Q: The target is a DUF6968 domain-containing protein from Alphaproteobacteria, possibly just one domain of it: MAFVERTFSAPEGEVLAHFEAPYLAPGGEYRCRWRIQWPDRISSQETAGIDSIQALMLAMRRARLDLEQSDCLKAGTLTYLDQTDLDLPPGWGLGPLYDSGRPPVE

The starting design is a 91-residue minibinder: SNIEIKVRISQEGEVKVVEIKVTSEEFVVRIRVNIKKDLVHAVIPEGERVVEAVLPKDVAENFLKEKLSEFLPGKPKVVEELLKIIMKEVN

This is the structural model for those sequences.
Amino acid sequence: MAFVERTFSAPEGEVLAHFEAPYLAPGGEYRCRWRIQWPDRISSQETAGIDSIQALMLAMRRARLDLEQSDCLKAGTLTYLDQTDLDLPPGWGLGPLYDSGRPPVE
Amino acid sequence: SNIEIKVRISQEGEVKVVEIKVTSEEFVVRIRVNIKKDLVHAVIPEGERVVEAVLPKDVAENFLKEKLSEFLPGKPKVVEELLKIIMKEVN
């Protein structure tokens, strides 16, 4: 069940990003499940953070990165409010803990 | 079947970067762990999806064991070796 969500437009149909409510795992970390429902496929995975805000932020960041790697965004056809700016937390620029070791992106 | 594990360790400012590539005939797995003070940022691809976490050192080990075991079912010796490599650098 989605806690928060956003719909994007693509040529093949709507693309829906779902984020479930962060939860406290037995090990003491918070986890957040994210899902991107494409017209022809579903991407889904879980993130973990020190608190519920971080788990959710990481999930949104992961979803942003997954969308950015899509052929639709590279072609300029994946939009939110008729813009290619997806208005999700940035995939990069969060600081060296997150950004180190990543290859350059275009 | 043979499994190769290649490890690259580097330092980018205050962040230690551990990159691991596990290769076999049937799969390639890449793991990146960034370490800054008490915090561990881990990224583990699973097919076309990625597991990502930011956790304190002591919580990170248990999380990584769980996720690597899920990703490499039936390969507990490989999981144990990967954890030893990663946790050696987290200290």
């Amino acid at each position: 069940m989605a806690f928060v969500e956003r719909t994007f437009s693509a040529p093949e149909g709507e693309v829906l990003a779902h984020f479930e409510a962060p939860y406290l795992a037995p090990g003491g970390e918070y986890r957040c499940r994210w899902r991107i429902q494409w017209p022809d496929r579903i991407s889904s995975q879980e993130t973990a953070g020190i608190d519920s805000i971080q788990a959710l932020m990481l999930a949104m960041r992961r979803a942003r990165l997954d969308l950015e790697q899509s052929d639709c965004l590279k072609a300029g056809t994946l939009t939110y409010l008729d813009q290619t700016d997806l208005d999700l937390p940035p995939g990069w620029g969060l600081g060296p803990l997150y950004d180190s070791g990543r290859p350059p992106v275009e | 079947s043979n499994i190769e594990i290649k490890v690259r360790i580097s330092q980018e400012g205050e962040v230690k970067v551990v990159e691991i590539k596990v290769t076999s005939e049937e799969f390639v797995v890449r793991i990146r762990v960034n370490i800054k003070k008490d915090l561990v940022h881990a990224v583990i691809p699973e097919g076309e999806r990625v597991v990502e976490a930011v956790l304190p050192k002591d919580v990170a080990e248990n999380f990584l064991k769980e996720k690597l075991s899920e990703f490499l079912p039936g390969k507990p010796k490989v999981v144990e070796e990967l954890l030893k490599i990663i946790m050696k650098e987290v200290n």

How does it sit?

A: All structures and outcomes here are computed predictions, with no binding measured. The binder's fifth strand pairs with the target's strand edge, E52 and V54 making backbone hydrogen bonds around target A48 and I50. Binder E52 also forms salt bridges with target R61 and R62. The binder's other strands meet the target's P96 to G101 stretch, while F63 and E66 on its first helix face target R31.

Q: Is the binder predicted to bind better with V15K, I35F and A53I?

A: No, far worse, and the mutant cannot be placed reliably on the target. In the parent, the design being mutated, V15 rests against target P96 and S100, A53 lies against target A48, and I35 has no lasting contact. Added bulk or charge may disrupt the fit, but no single mutation can be blamed.

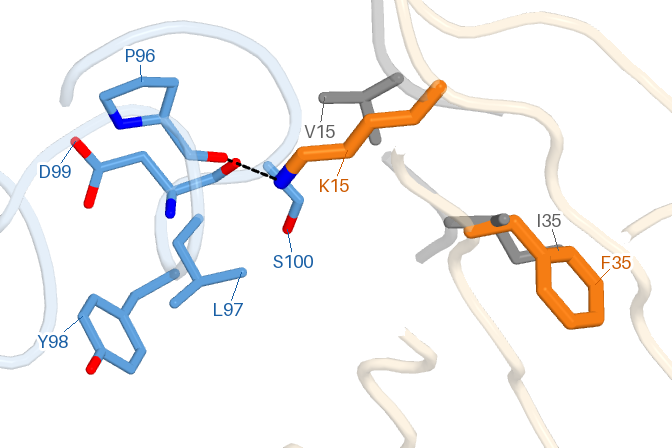
V15K and I35F near target P96 to S100, with old side chains gray, new ones orange and target residues blue. In every panel, a dashed line is a polar contact in that particular model; only those that persist from model to model count as bonds in the text.

Q: Can P56K be regarded as beneficial for engaging the target?

A: Yes, it is predicted to help, and this mutant becomes the parent. Proline and lysine both touch target I50 from the fifth strand. Elsewhere, binder R49 gains bonds to target S43 and D66, while binder V50 and K67 lose contacts. Removing proline's backbone constraint may let the strand settle better.

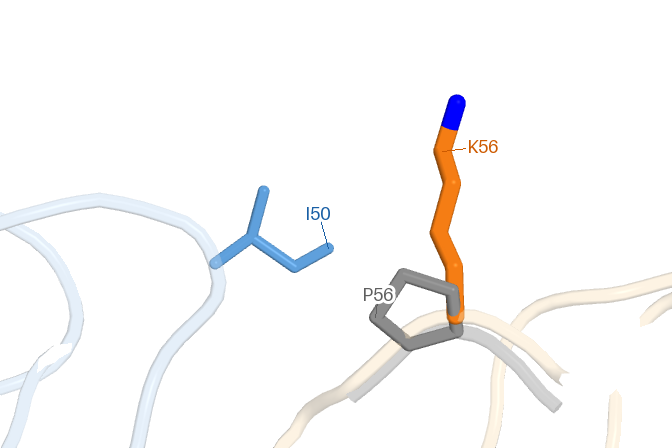
P56K beside target I50.

Q: Rate R49G as a modification to binding.

A: Neutral, most likely, so the parent stays. The arginine lies along target W34 and Q45, hydrogen-bonds to S43 and pairs with D66, whereas glycine only grazes Q45. Those bonds seem dispensable, or are offset by the arginine's nearness to positively charged target R41.

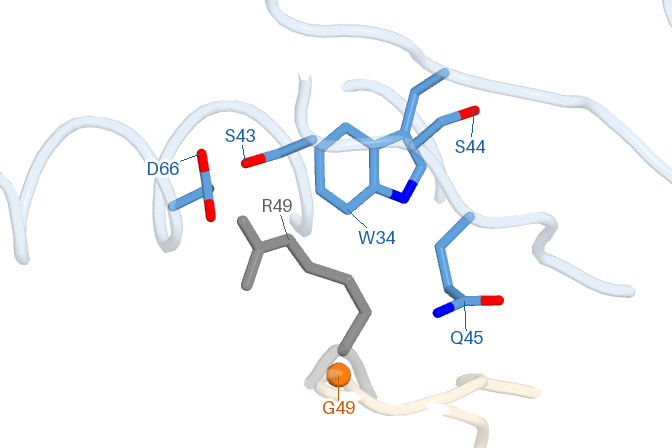
R49G with target W34, S43, Q45 and D66.

Q: Does the modelled binding improve with L39K, P45Q and E48K?

A: Yes, and all three carry forward into the new parent. On the fourth strand, L39 only brushes target I50 and L97, while lysine's long chain lies against both. Binder position 45 stays out of contact. The backbones of binder K48 and V50 now hydrogen-bond to target Q45, although K48 sits near target R41 and binder R49 loses its bonds. The credit cannot be divided among the three.

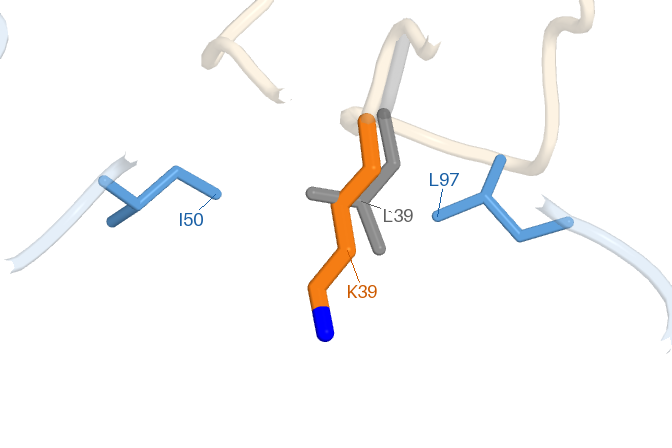
L39K with target I50 and L97.

Q: Would K48A be expected to benefit engagement?

A: No, it looks inconsequential and is not kept. Alanine removes a positive charge near target R41 and retains the loop's backbone bond to target Q45. The lysine side chain therefore seems unnecessary for the previous gain.

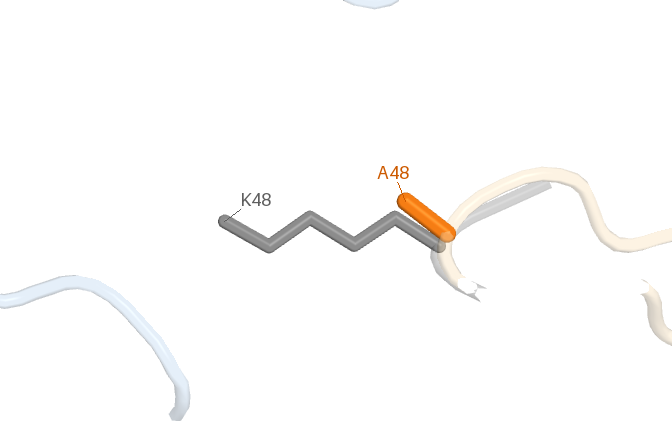
K48A, with no target residue near enough to draw.

Q: How do V15A, K36H and E66L rate?

A: Harmful, most likely, so they are dropped. Alanine loses valine's contact with target P96 and S100, and binder E12 and V17 also let go of that stretch. Binder position 36 trades a faint touch on target L97 for one on S100. Leucine cannot keep E66's salt bridge to target R31. Either the weakened packing or the lost charge pair could be responsible.

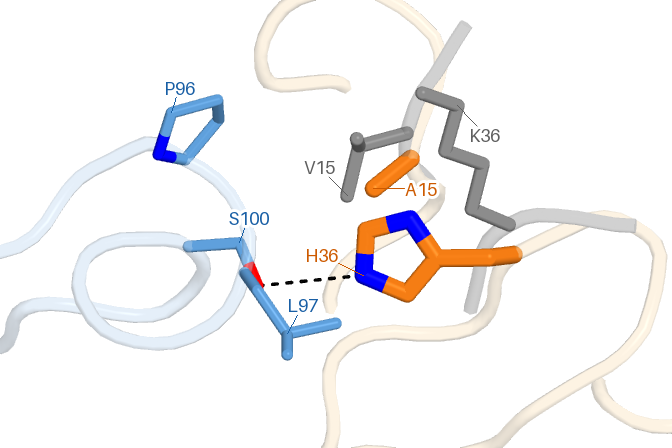
V15A and K36H near target P96, L97 and S100.

Q: Is binding predicted to be better with E52G?

A: No, far worse. Glycine keeps the backbone pairing with target A48 but loses the salt bridges to target R61 and R62 and the packing against L58 and R62. The binder's backbone bonds to target Q45 go too. The glutamate appears to be an anchor, though glycine's flexibility may also loosen the strand. The parent keeps E52.

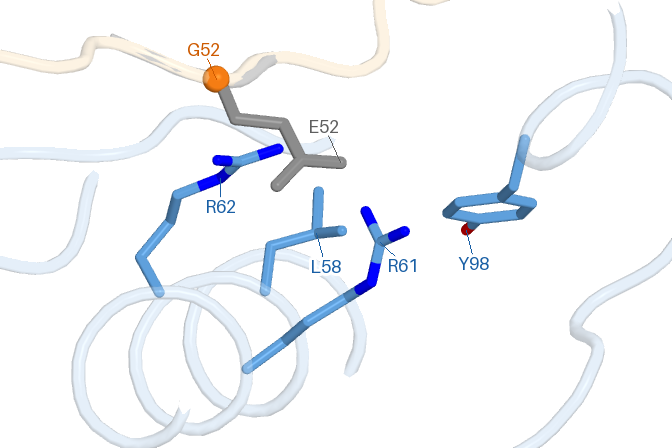
E52G with target L58, R61, R62 and Y98.

Q: Can K56L be counted as beneficial?

A: No, the predicted effect is negligible, and lysine stays. Leucine touches target I50 just as lysine does. This suggests that the earlier gain at this position owes more to removing proline than to adding a charge.

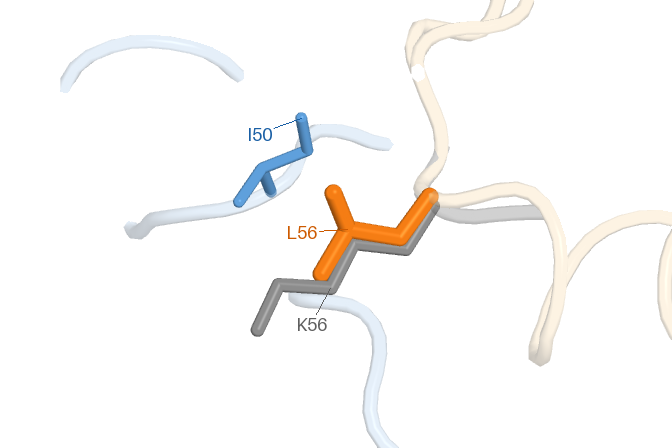
K56L beside target I50.

Q: Rate V51A for its effect on binding.

A: Probably neutral, leaving the parent unchanged. Valine only skims target Q45 and E46, and alanine has no consistent contact. Although it sits on the pairing strand, this side chain seems to contribute little.

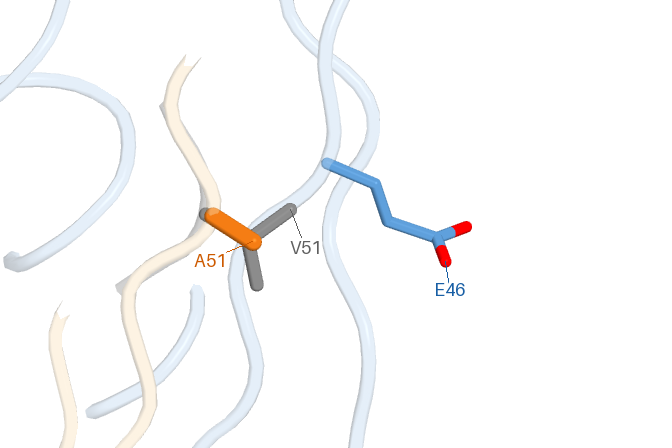
V51A near target E46.

Q: Should the binder bind better with R32E?

A: No, the prediction is about the same, so it is not adopted. On the third strand, arginine hydrogen-bonds to the backbone of target Y98 and touches G101, while glutamate bonds to the backbone of target R102. Binder E19 gains a salt bridge to that arginine as binder E12 and V15 lose contacts. This part of the target seems to accept alternative arrangements.

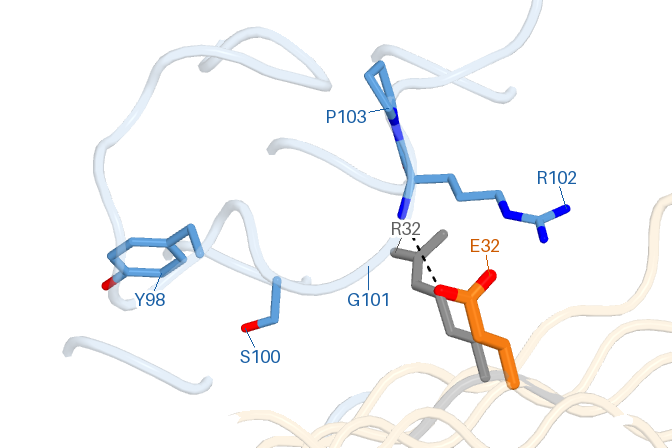
R32E with target Y98 and S100 to P103.

Q: Can V50I, A53T and L55D together be considered beneficial?

A: No, they are predicted to be strongly detrimental. Binder position 50 still touches target R62, but both it and K48 lose their backbone bonds to target Q45. Threonine adds a hydrogen bond to the backbone of target A48. Aspartate abandons leucine's contact with target E29 and meets I50 instead. An acid may be unwelcome between an acidic and a greasy residue, though its role is not isolated. The parent stands.

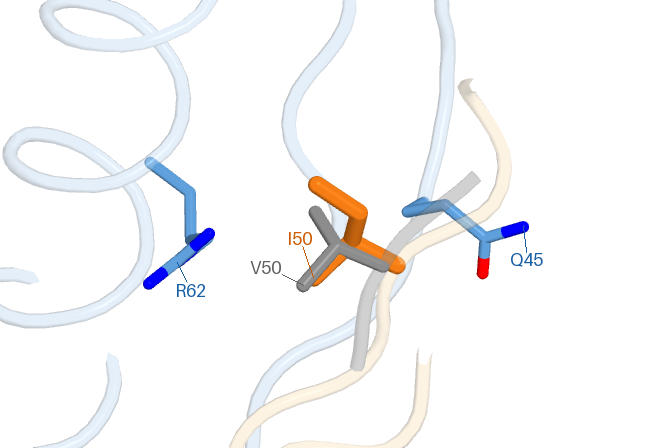
V50I with target Q45 and R62.

Q: What is the rating for E19F, V43A and L55F?

A: Likely harmful, and none is kept. F19 sits more fully against target G101 than glutamate does, but A43 loses valine's light touch on target R62. F55 only brushes target E29, A48 and I50, where leucine rests firmly on E29. The backbone bonds to target Q45 vanish again, perhaps because the strand shifts.

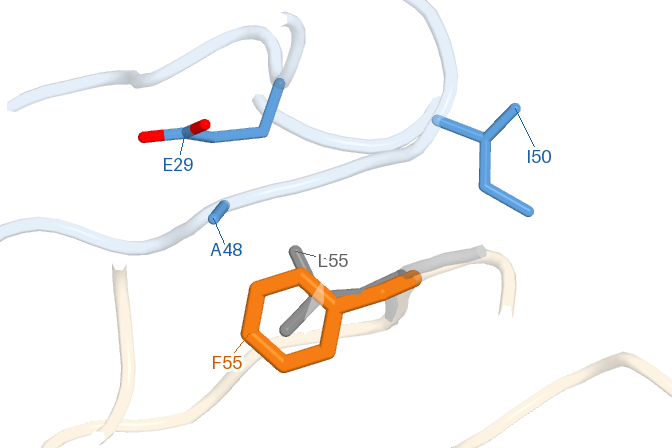
L55F with target E29, A48 and I50.

Q: Does the prediction show better binding with E52K, V54E and L55W?

A: No, far worse, with no dependable bound arrangement, so the parent remains. In the parent's geometry, lysine would replace an acid facing target R61 and R62. Glutamate would put a charge where V54 nestles among target I50, Q54, L58 and Y98, and tryptophan would add bulk by target E29. Each is a plausible cause.

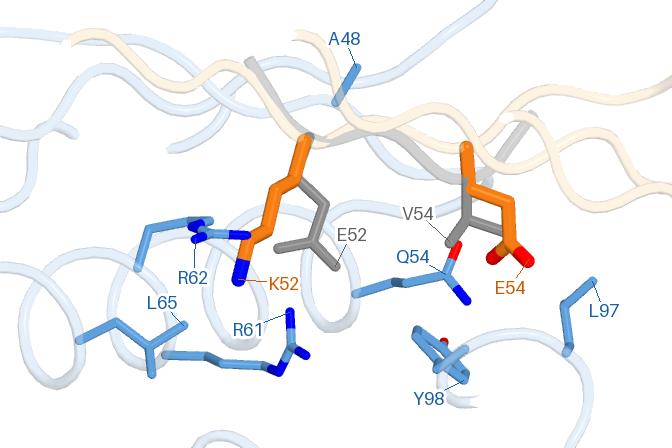
V54E and E52K laid onto the parent's pose, with target A48, Q54, R61, R62 and Y98.

Q: Are R32W, A53W and F63K expected to benefit engagement?

A: No, they look very detrimental and are discarded. W32 touches target S100 and G101 but lacks arginine's bond to Y98, and binder E12 and V15 shift their contacts. W53 puts a large ring against target A48. K63 gains a salt bridge to target E29, but gives up phenylalanine's packing across E29, R31 and A48 and brings a like charge near R31. Crowding or lost packing may outweigh the new bridge.

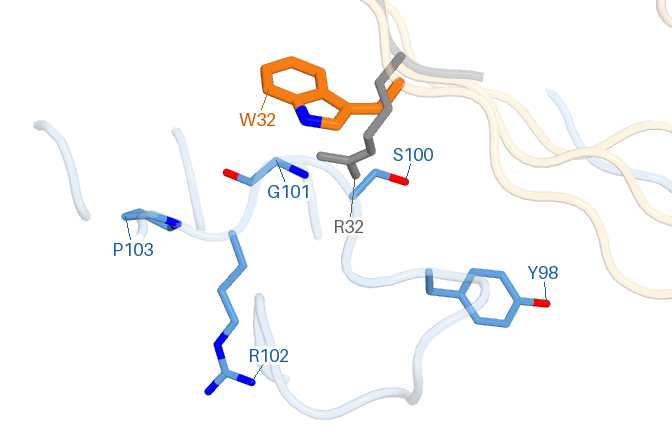
R32W with target Y98 and S100 to P103.

Q: Rate K39R.

A: Most likely neutral, so lysine remains. Both side chains lie against target I50 and L97, which suggests that either long, flexible chain can cover this greasy patch.

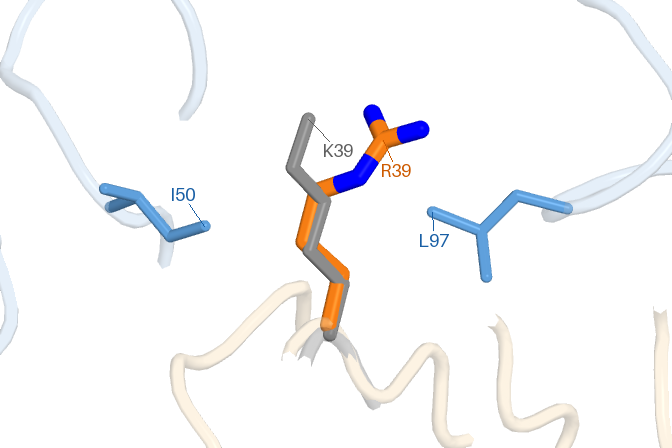
K39R with target I50 and L97.

Q: Is the binder expected to bind better with A53L, K56R and E66I?

A: No, far worse. L53 still touches target A48 and R56 still touches target I50, but I66 loses the salt bridge to target R31. The backbone bonds to target Q45 disappear, as does binder V54's packing with target I50. Every mutant that enlarges A53 fares badly, hinting at limited room, though each carries other mutations too.

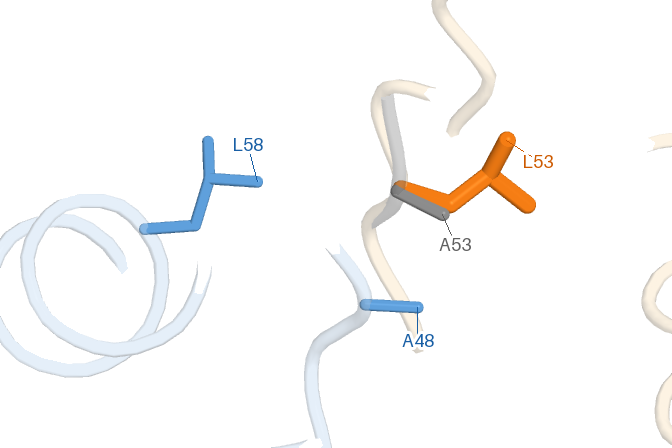
A53L with target A48 and L58.

Q: Which design comes out best overall?

A: The one carrying L39K, P45Q, E48K and P56K. It has a confidently modelled interface and is predicted to bind far better than the start: SNIEIKVRISQEGEVKVVEIKVTSEEFVVRIRVNIKKDKVHAVIQEGKRVVEAVLKKDVAENFLKEKLSEFLPGKPKVVEELLKIIMKEVN

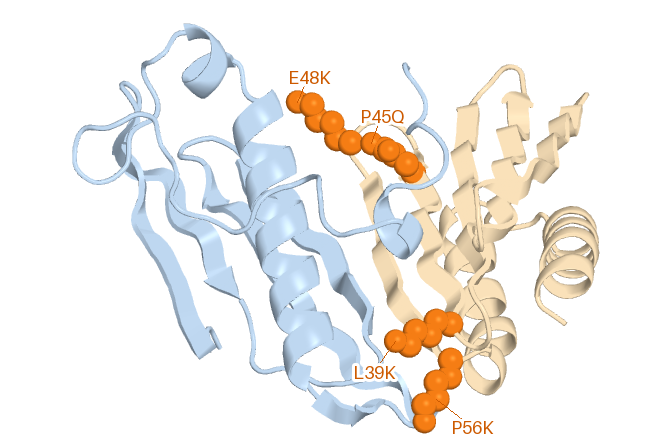
The final complex, with the target pale blue, the binder pale orange and side chains that differ from the start as orange spheres.

Q: What does this target want from a binder?

A: The predictions favor a strand paired with target A48 and I50, supported by backbone bonds to target Q45. The clearest side-chain preference is glutamate at binder position 52, facing target R61 and R62. Evidence from combined mutations also favors a small residue at 53, a compact hydrophobic one at 54 and leucine at 55. It likewise supports keeping binder V15 against target P96 and S100, and binder F63 and E66 against target R31.

Lysine or arginine serves at binder position 39, and lysine or leucine is favored over proline at 56. Binder positions 32, 48, 49 and 51 tolerate the substitutions tried. The predictions argue most directly against stripping away E52's side chain, and more tentatively against bulk at 53 and 55 or acids at 54 and 55.